Designing a minibinder for a ribosomal-protein-alanine N-acetyltransferase

The starting design is an 87-residue minibinder that lays its third and fourth helices against the target, a ribosomal-protein-alanine N-acetyltransferase from a Deltaproteobacteria bacterium. All structures and effects on binding here come from a computer model's judgment of the interface, not from measurement.

Target sequence: MAEMDREIGKIVQLRQFQLNDLEQVLMIERQSFRTPWSREMFLKELELDFAYNRVAELKNDKGIAGYIFCWLVLTEATVLSLAVREDLRRQGLALYILETAFDDFKHKGIKEVWLEVRQTNVPARALYTRLGFEQVGIRPKYYYDSNEDAIVMRKALE

Starting binder: MEELKEILKELIEDGKENIGDKESFASKFEELFEETPDDPEKYKLVAEGFIEFLQALSKKNNPEFMAVLIRNNRPNIRKIKKYRFQQ

Here is the predicted structure of the unmutated complex.
Amino acid sequence: MAEMDREIGKIVQLRQFQLNDLEQVLMIERQSFRTPWSREMFLKELELDFAYNRVAELKNDKGIAGYIFCWLVLTEATVLSLAVREDLRRQGLALYILETAFDDFKHKGIKEVWLEVRQTNVPARALYTRLGFEQVGIRPKYYYDSNEDAIVMRKALE
Amino acid sequence: MEELKEILKELIEDGKENIGDKESFASKFEELFEETPDDPEKYKLVAEGFIEFLQALSKKNNPEFMAVLIRNNRPNIRKIKKYRFQQ
């Protein structure tokens, strides 16, 4: 495990998303995305049998630093939403969240992980490439807010 | 908007009764997503209907149908937002 990952694990823990987290998750979502998920969409995730929903909770004050929402079906995980609180970015939280989730996925029999990212989101694409994701497709003009292409990426889990 | 709601309701009920084939249903959702590219409210409605359908299939223990739907609509339903890293 990288030295940065060990330091992050001392200040956050990844745990199940709960109803009481909703307001903080919505705040982060609105800071992170031009077309955020609705309150109802996040609430729906609590009901889904196939949902894998985690928040990164700060150990010191129990604030929510970030989250990941996925669907797990058969041997595939689809990452639907991943965000880190704006004031806590560039500290390895996204890497920590993803690596922790991948370990969980392996224990759940998941063999591959899928996600999409804006073509212009160079930092996220670089992170995903470092984590073993490969580009496998492009969706032209996928993001209706900007007509920007989506890069489809896939990671094989060993 | 009301027309879209009725279309989604009918599609979900047909799918619960296994009327038609999996690929046909996946294609119908793809068409609905493609018809809403500049309308966030319609896009959200289609996404919510898709989620309801997946949950119904999950309760009926039909993960193969769910996988077909997800694979064929993966880019349309995933809300993986731009991830902000400060340099």
């Amino acid at each position: 495990m990288a030295e940065m990952d060990r330091e992050i694990g001392k200040i956050v823990q990844l745990r199940q998303f709960q109803l009481n987290d909703l307001e903080q998750v919505l705040m982060i979502e609105r800071q992170s995305f031009r077309t955020p998920w609705s309150r109802e969409m996040f609430l729906k995730e609590l009901e889904l049998d196939f949902a894998y929903n985690r928040v990164a909770e700060l150990k010191n004050d129990k604030g929510i630093a970030g989250y990941i929402f996925c669907w797990l079906v058969l041997t595939e995980a689809t990452v639907l939403s991943l965000a880190v609180r704006e004031d806590l970015r560039r500290q390895g939280l996204a890497l920590y969240i993803l690596e922790t989730a991948f370990d969980d996925f392996k224990h759940k029999g998941i063999k591959e992980v899928w996600l999409e990212v804006r073509q212009t989101n160079v930092p996220a694409r670089a992170l995903y490439t470092r984590l073993g994701f490969e580009q496998v497709g492009i969706r032209p003009k996928y993001y209706y807010d900007s007509n920007e292409d989506a890069i489809v990426m896939r990671k094989a889990l060993e | 908007m009301e027309e879209l709601k009725e279309i989604l309701k009918e599609l979900i009920e047909d799918g619960k009764e296994n009327i038609g084939d999996k690929e046909s249903f996946a294609s119908k959702f793809e068409e609905l997503f493609e018809e809403t590219p500049d309308d966030p409210e319609k896009y959200k409605l289609v996404a919510e209907g898709f989620i309801e359908f997946l949950q119904a299939l999950s309760k009926k223990n039909n993960p193969e149908f769910m996988a077909v739907l997800i694979r064929n609509n993966r880019p349309n339903i995933r809300k993986i937002k731009k991830y902000r890293f400060q340099q």

The binder's helix 3 covers a hydrophobic patch formed by target L48, F50 and W71. Helix 4 runs from target V73 and L74 past the acidic target residues E76 and E116. All mutations are in the binder, and each mutant is built on and compared with the running best, initially the starting design.

1. What does E35->K + K81->R do? Binder E35, in helix 2, has no lasting target contact, while K81, late in helix 4, rests on target F33. Result: predicted binding is unchanged, and the starting design stays. In a shifted pose, R81 meets target W37 and L80 and forms a salt bridge with target E45. These contacts may simply replace what is given up.

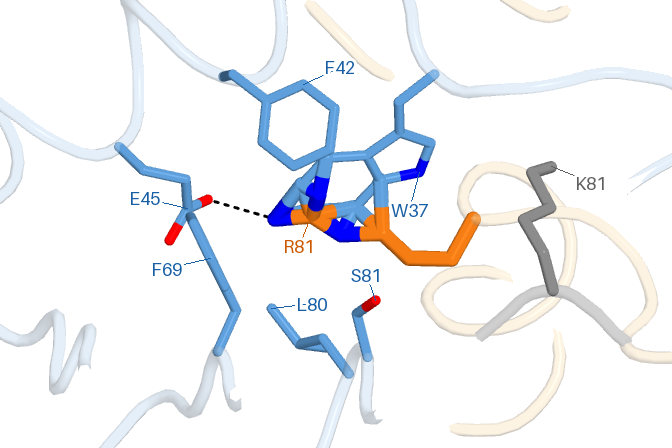
K81->R near target W37, E45 and L80, with the old binder overlaid on the new pose, the old side chain gray, the new one orange and target residues blue. Each close-up shows one of several predicted models, with close polar atoms joined by dashes; only those that persist from model to model count as bonds in the text.

2. How does P40->G + R71->D fare? Binder P40, in helix 3, grazes target Y144, and R71, in helix 4, forms a salt bridge with target E76. Result: the mutant ranks far worse and is dropped. It has no reliable pose. Aspartate may repel target E76, and glycine may loosen the helix, but the effects cannot be separated.

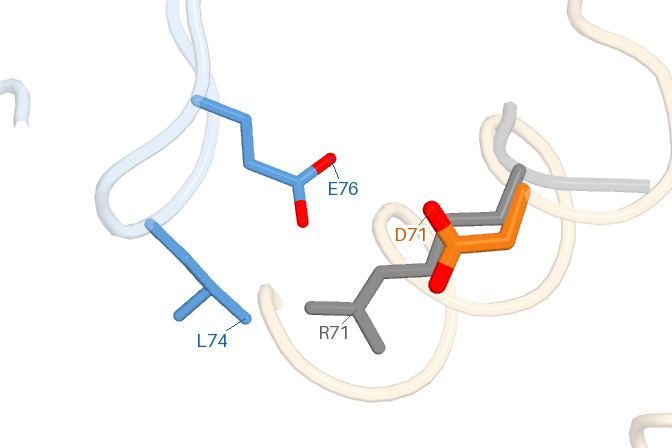
R71->D near target L74 and E76, with the mutant overlaid on the earlier pose.

3. What about R78->G + I80->Y, both in helix 4? Binder R78 lies against target L80, pairs with target E116 and hydrogen-bonds through its backbone to target Y142; I80 has no regular partner. Result: predicted binding is improved, making this the running best. The pose moves, G78 makes only faint contact, and Y80 reaches target M41. Binder K81 trades target F33 for M41, E45 and L80. Removing one bulky side chain and adding a ring may let the helix settle differently.

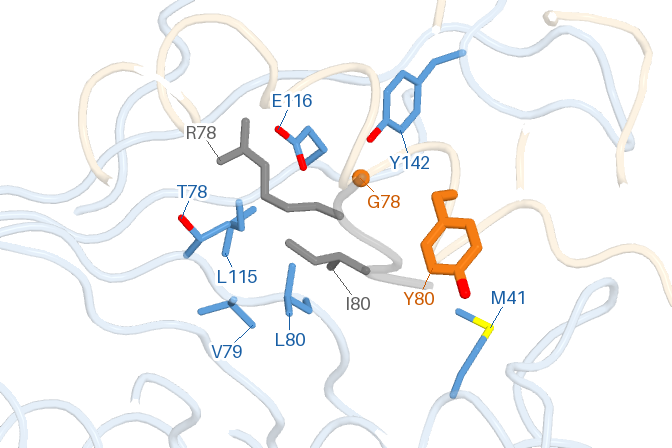
R78->G + I80->Y with target M41, L80, E116 and Y142.

4. What follows from M66->Y + P75->Q? In helix 4, binder M66 sits against target F50 and V73, while P75 touches target R139 and makes a backbone hydrogen bond to target Y142. Result: predicted binding is sharply reduced, and neither mutation is kept. The binder cannot be placed with confidence. A rigid tyrosine might crowd a site that suits flexible methionine, though no contacts are available to confirm it.

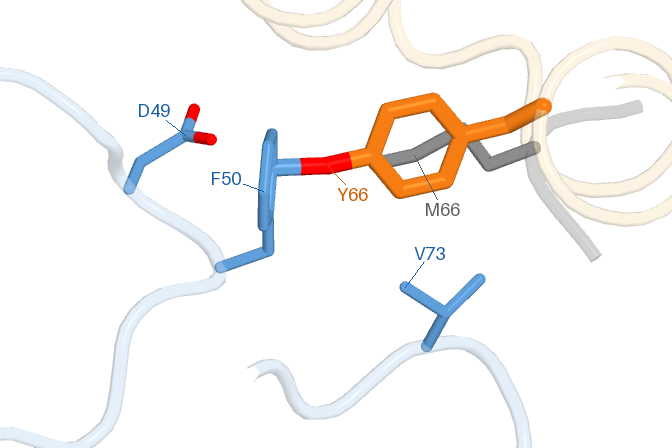
M66->Y beside target D49, F50 and V73.

5. How does the loop after helix 4 respond to K82->Q + Y83->S? Binder K82 leans on target Y143, and Y83 on target Y144. Result: this mutant scores above the running best and replaces it. With another shift in pose, Q82 hydrogen-bonds to the backbone of target Y142 and Y144. S83 touches target E116 and bonds through its backbone to target Y143, while binder K81 gains target W71. Smaller polar residues plausibly let the two loops fit more closely.

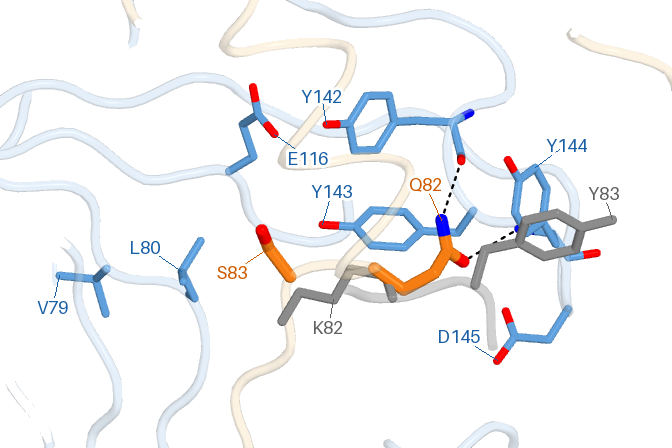
K82->Q + Y83->S with target E116, Y142, Y143 and Y144.

6. What is the effect of Q55->S + A67->V + Y80->F + K81->Q? Binder Q55, in helix 3, hydrogen-bonds to target E47 and D49. In helix 4, A67 touches target L74, Y80 touches target M41, and K81 contacts target W37, E45, W71 and L80. Result: the set is predicted to be deleterious and is discarded. The pose changes, S55 hardly reaches the target, and F80 and Q81 move to the target loop spanning F33 to W37. Binder G78 and Q82 lose their bonds to target Y142. This rearrangement may explain the decline, but no single mutation can be blamed.

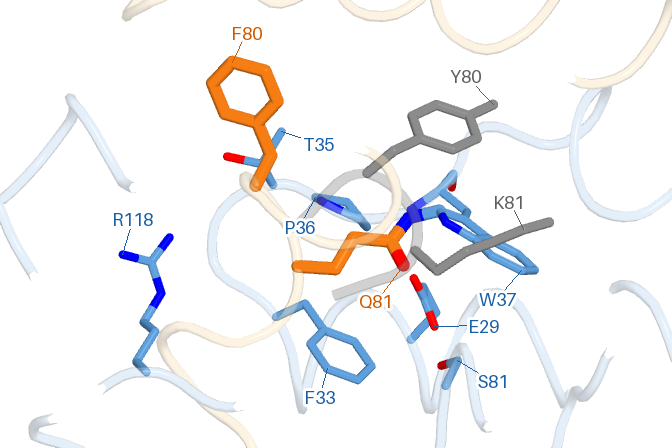
Y80->F + K81->Q near target F33, T35, P36 and W37, with the old binder overlaid on the new pose.

7. And K81->F alone? The binder's lysine lies among target W37, W71 and L80, with its charge paired to target E45. Result: the mutant ranks better and becomes the running best. F81 gives up the salt bridge, keeps the hydrophobic neighbors and adds target M41. Farther along, binder F85 moves toward target A94, A124 and L127. A ring probably fills the largely nonpolar site around position 81 better than lysine does.

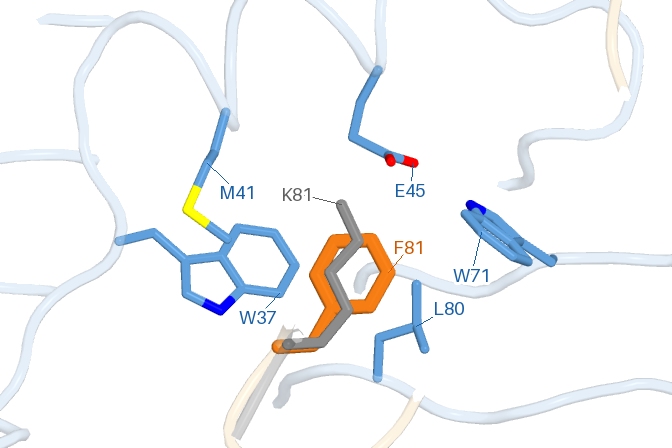
K81->F among target W37, M41, E45, W71 and L80.

8. What happens with Q55->D? Binder Q55 rests on target L48 and D49 and hydrogen-bonds to the backbone of target E47 and D49. Result: the mutation is predicted to be neutral and is not adopted. D55 retains only target L48, while binder S58 picks up target F50. Either the hydrogen bonds contribute little or the new contact compensates.

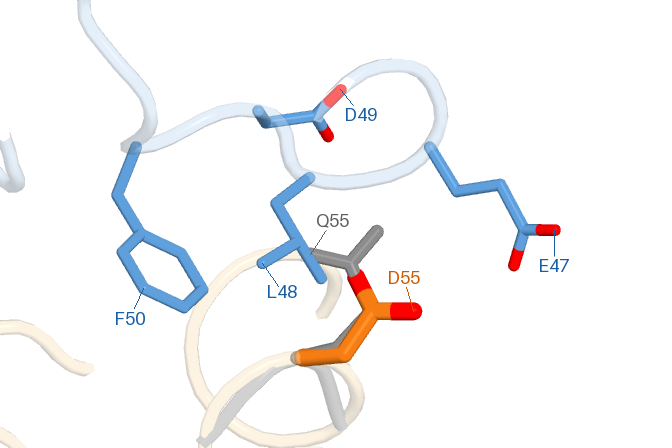
Q55->D beside target E47, L48, D49 and F50.

9. Where does R74->H + K79->N land? In helix 4, binder R74 forms a salt bridge with target E76, hydrogen-bonds to target T78 and lies on target W114; K79 contacts target Y142 and Y144. Result: it scores below the running best, which stands. H74 bonds instead to target E116 and R139, and N79 keeps only target Y144. The shorter side chains may be unable to reach the former partners.

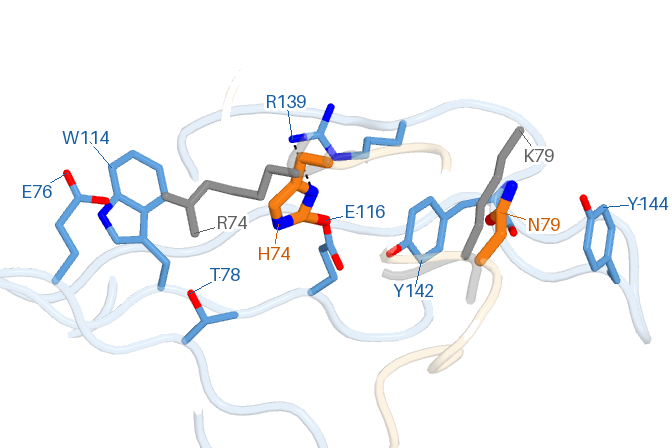
R74->H + K79->N with target E76, W114, E116, R139 and Y144.

10. What does L54->G change? Binder L54, in helix 3, nestles against target F50 and W71. Result: predicted binding is reduced, so leucine stays. G54 only brushes target F50, and binder I70 moves from target V73 to W71. Glycine likely leaves a gap in the hydrophobic patch and may also destabilize the helix.

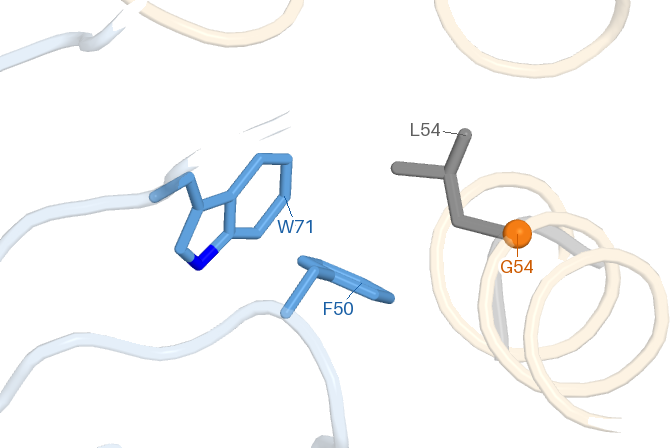
L54->G facing target F50 and W71.

11. How about I51->R + I77->V? Binder I51, in helix 3, contacts target K44, L48 and W71, and I77 meets that same tryptophan from helix 4. Result: the pair ranks worse and is set aside. Both positions keep their partners, and R51 even adds a salt bridge to target E45, so the contacts do not explain the outcome. Partly burying a charge, or trimming an isoleucine, may carry a cost.

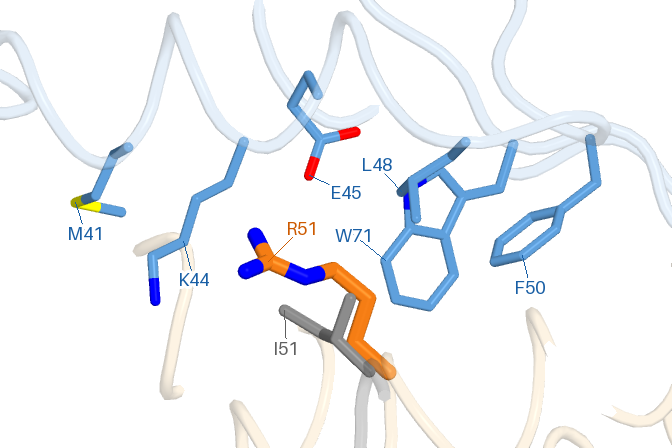
I51->R with target K44, E45, L48 and W71.

12. What comes of Q55->D + P75->H? Binder Q55 bonds to target E47 and D49, while P75 contacts target R139 and Y142. Result: the mutant is about level with the running best, which is retained. D55 again keeps just target L48, and H75 stays on target R139. Binder S83 gains a hydrogen bond to target Y142, perhaps replacing the one lost at position 75. Proline appears dispensable here.

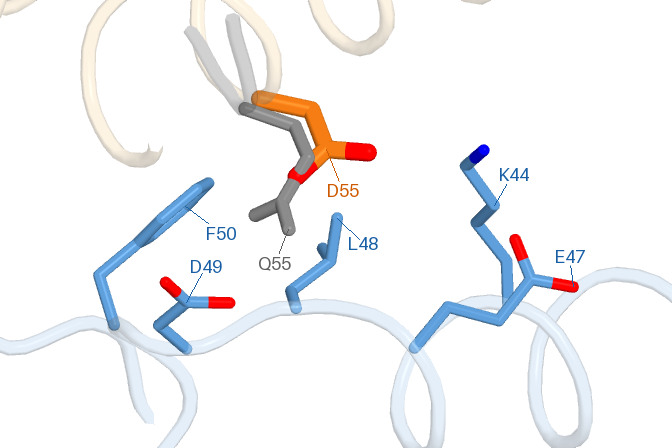
Q55->D near target K44, E47, L48 and D49.

13. What would you expect of I77->S + F85->M? Binder I77 touches target W71, and F85, in the short strand near the binder's end, sits among target L82, A94, A124, L127 and Y128. Result: the mutant scores far below the running best and is rejected. S77 loses steady contact with the target, while M85 keeps the ring's neighbors except target A94. Poorer hydrophobic filling at either site, or both, is the likely cause.

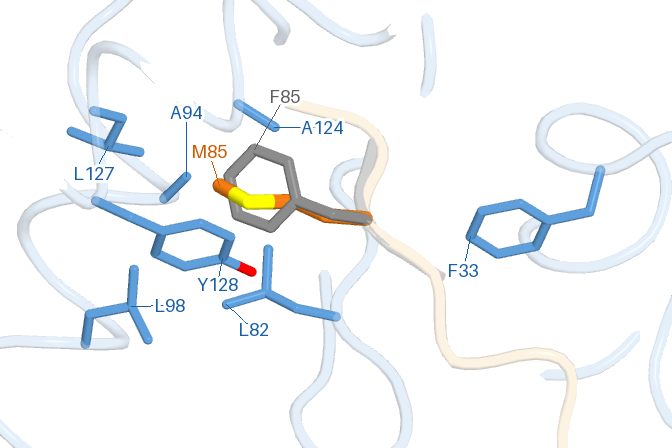
F85->M among target L82, A94, A124, L127 and Y128.

14. How does E52->D + P75->G + K79->R + Q87->N compare? Binder E52, in helix 3, has no stable partner. P75 contacts target R139 and Y142, K79 contacts target Y142 and Y144, and the terminal Q87 bonds to the backbone of target R90 and P123. Result: the combination is predicted to be beneficial and is carried forward as the running best. D52 forms a salt bridge with target K44, R79 bonds to the backbone of target P140 and K141, and N87 rests on target A94. G75 makes little contact. The new polar links may help, though none is tested alone.

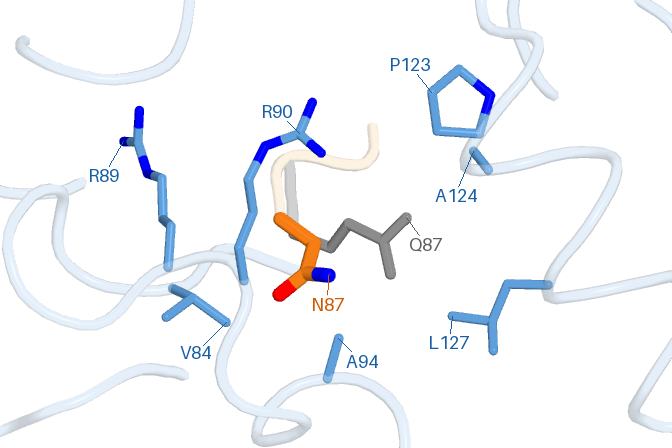
Q87->N near target R90, A94 and P123.

15. What does S83->N + F85->Y bring? Binder S83 touches target E116 and bonds to target Y142 and Y143; F85 occupies the pocket between target L82 and L127. Result: predicted binding is essentially unchanged, and the running best holds. N83 exchanges the bond to target Y142 for one to E116. Y85 keeps the same pocket but loses a backbone bond to target N121. Both sites seem to accept close relatives.

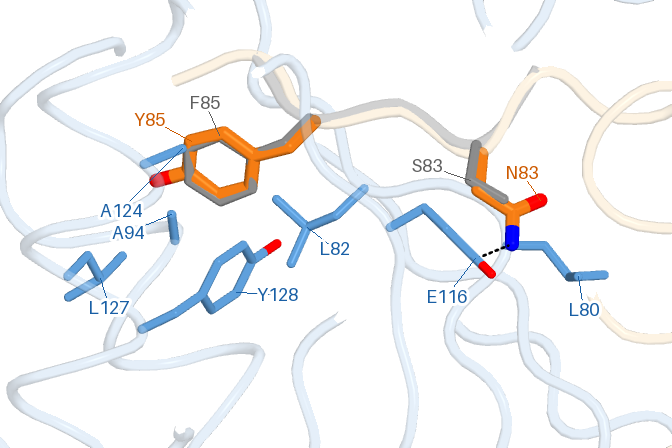
S83->N + F85->Y with target L80, L82, E116 and L127.

16. What about P63->M + S83->Y? Binder P63, early in helix 4, touches target L74, and S83 lies between target E116, Y142 and Y143. Result: this mutant ranks worse and is not kept. M63 adds target V73, but Y83 only skims the target, and binder R74 and R79 lose bonds to target T78 and P140, respectively. Tyrosine may be too large for this loop position, although a cost from M63 cannot be excluded.

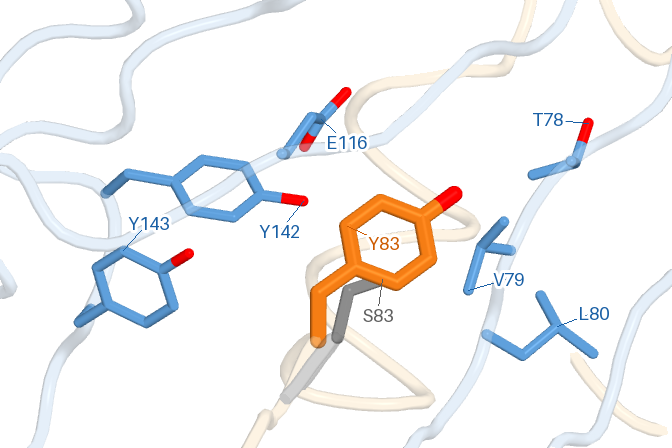
S83->Y near target E116, Y142 and Y143.

17. What does R74->N do on its own? Binder R74 engages target E76, T78 and W114, and also sits near the like charge of target R139. Result: predicted binding is reduced, and arginine remains. N74 hydrogen-bonds to target R139 but loses the other partners. Arginine's salt bridge and packing apparently outweigh any repulsion.

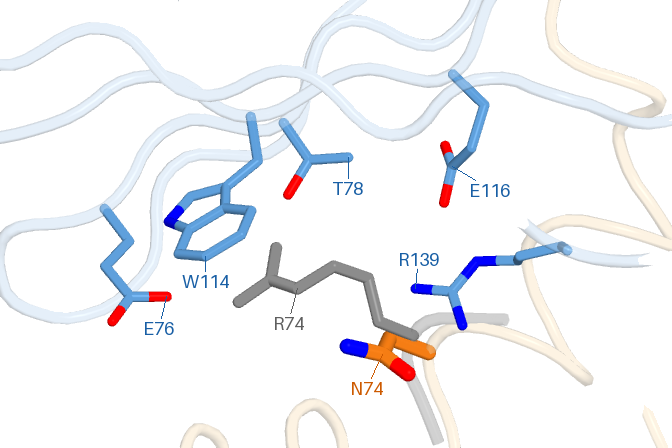
R74->N with target E76, T78, W114 and R139.

The best design overall is mutant 14, which has a confidently predicted interface and ranks far better than the start. It carries E52->D + P75->G + R78->G + K79->R + I80->Y + K81->F + K82->Q + Y83->S + Q87->N.

Final binder: MEELKEILKELIEDGKENIGDKESFASKFEELFEETPDDPEKYKLVAEGFIDFLQALSKKNNPEFMAVLIRNNRGNIGRYFQSRFQN

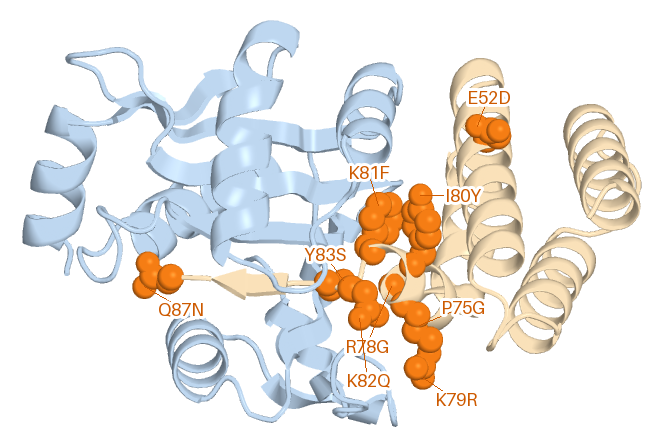
The final complex, with the target pale blue, the binder pale orange and side chains that differ from the start shown as orange spheres.

What, then, does this target want? The predictions favor hydrophobic cover over target L48, F50, W71 and V73, supplied by binder I51, L54, M66, I70 and I77. They prefer phenylalanine to lysine at binder position 81, beside target W37 and W71, even at the price of a salt bridge. They also favor a long, positive side chain at binder position 74, which joins R71 at target E76. Single mutations support the choices at 54, 74 and 81; the rest are inferred from contacts and combined mutations.

Toward the binder's end, the favored designs have glycine at 78, tyrosine at 80, glutamine at 82 and a small polar residue at 83. Binder residues 84 to 86 pair as a strand with the backbone of target L80, L82 and V84, placing an aromatic ring at 85 in a hydrophobic pocket. Binder positions 55 and 75 tolerate some change. The predictions argue against stripping the side chain from binder L54 or shortening R74 and, less directly, against an acid at 71, a charge at 51, bulky rings at 66 or 83, and smaller side chains at 77 and 85.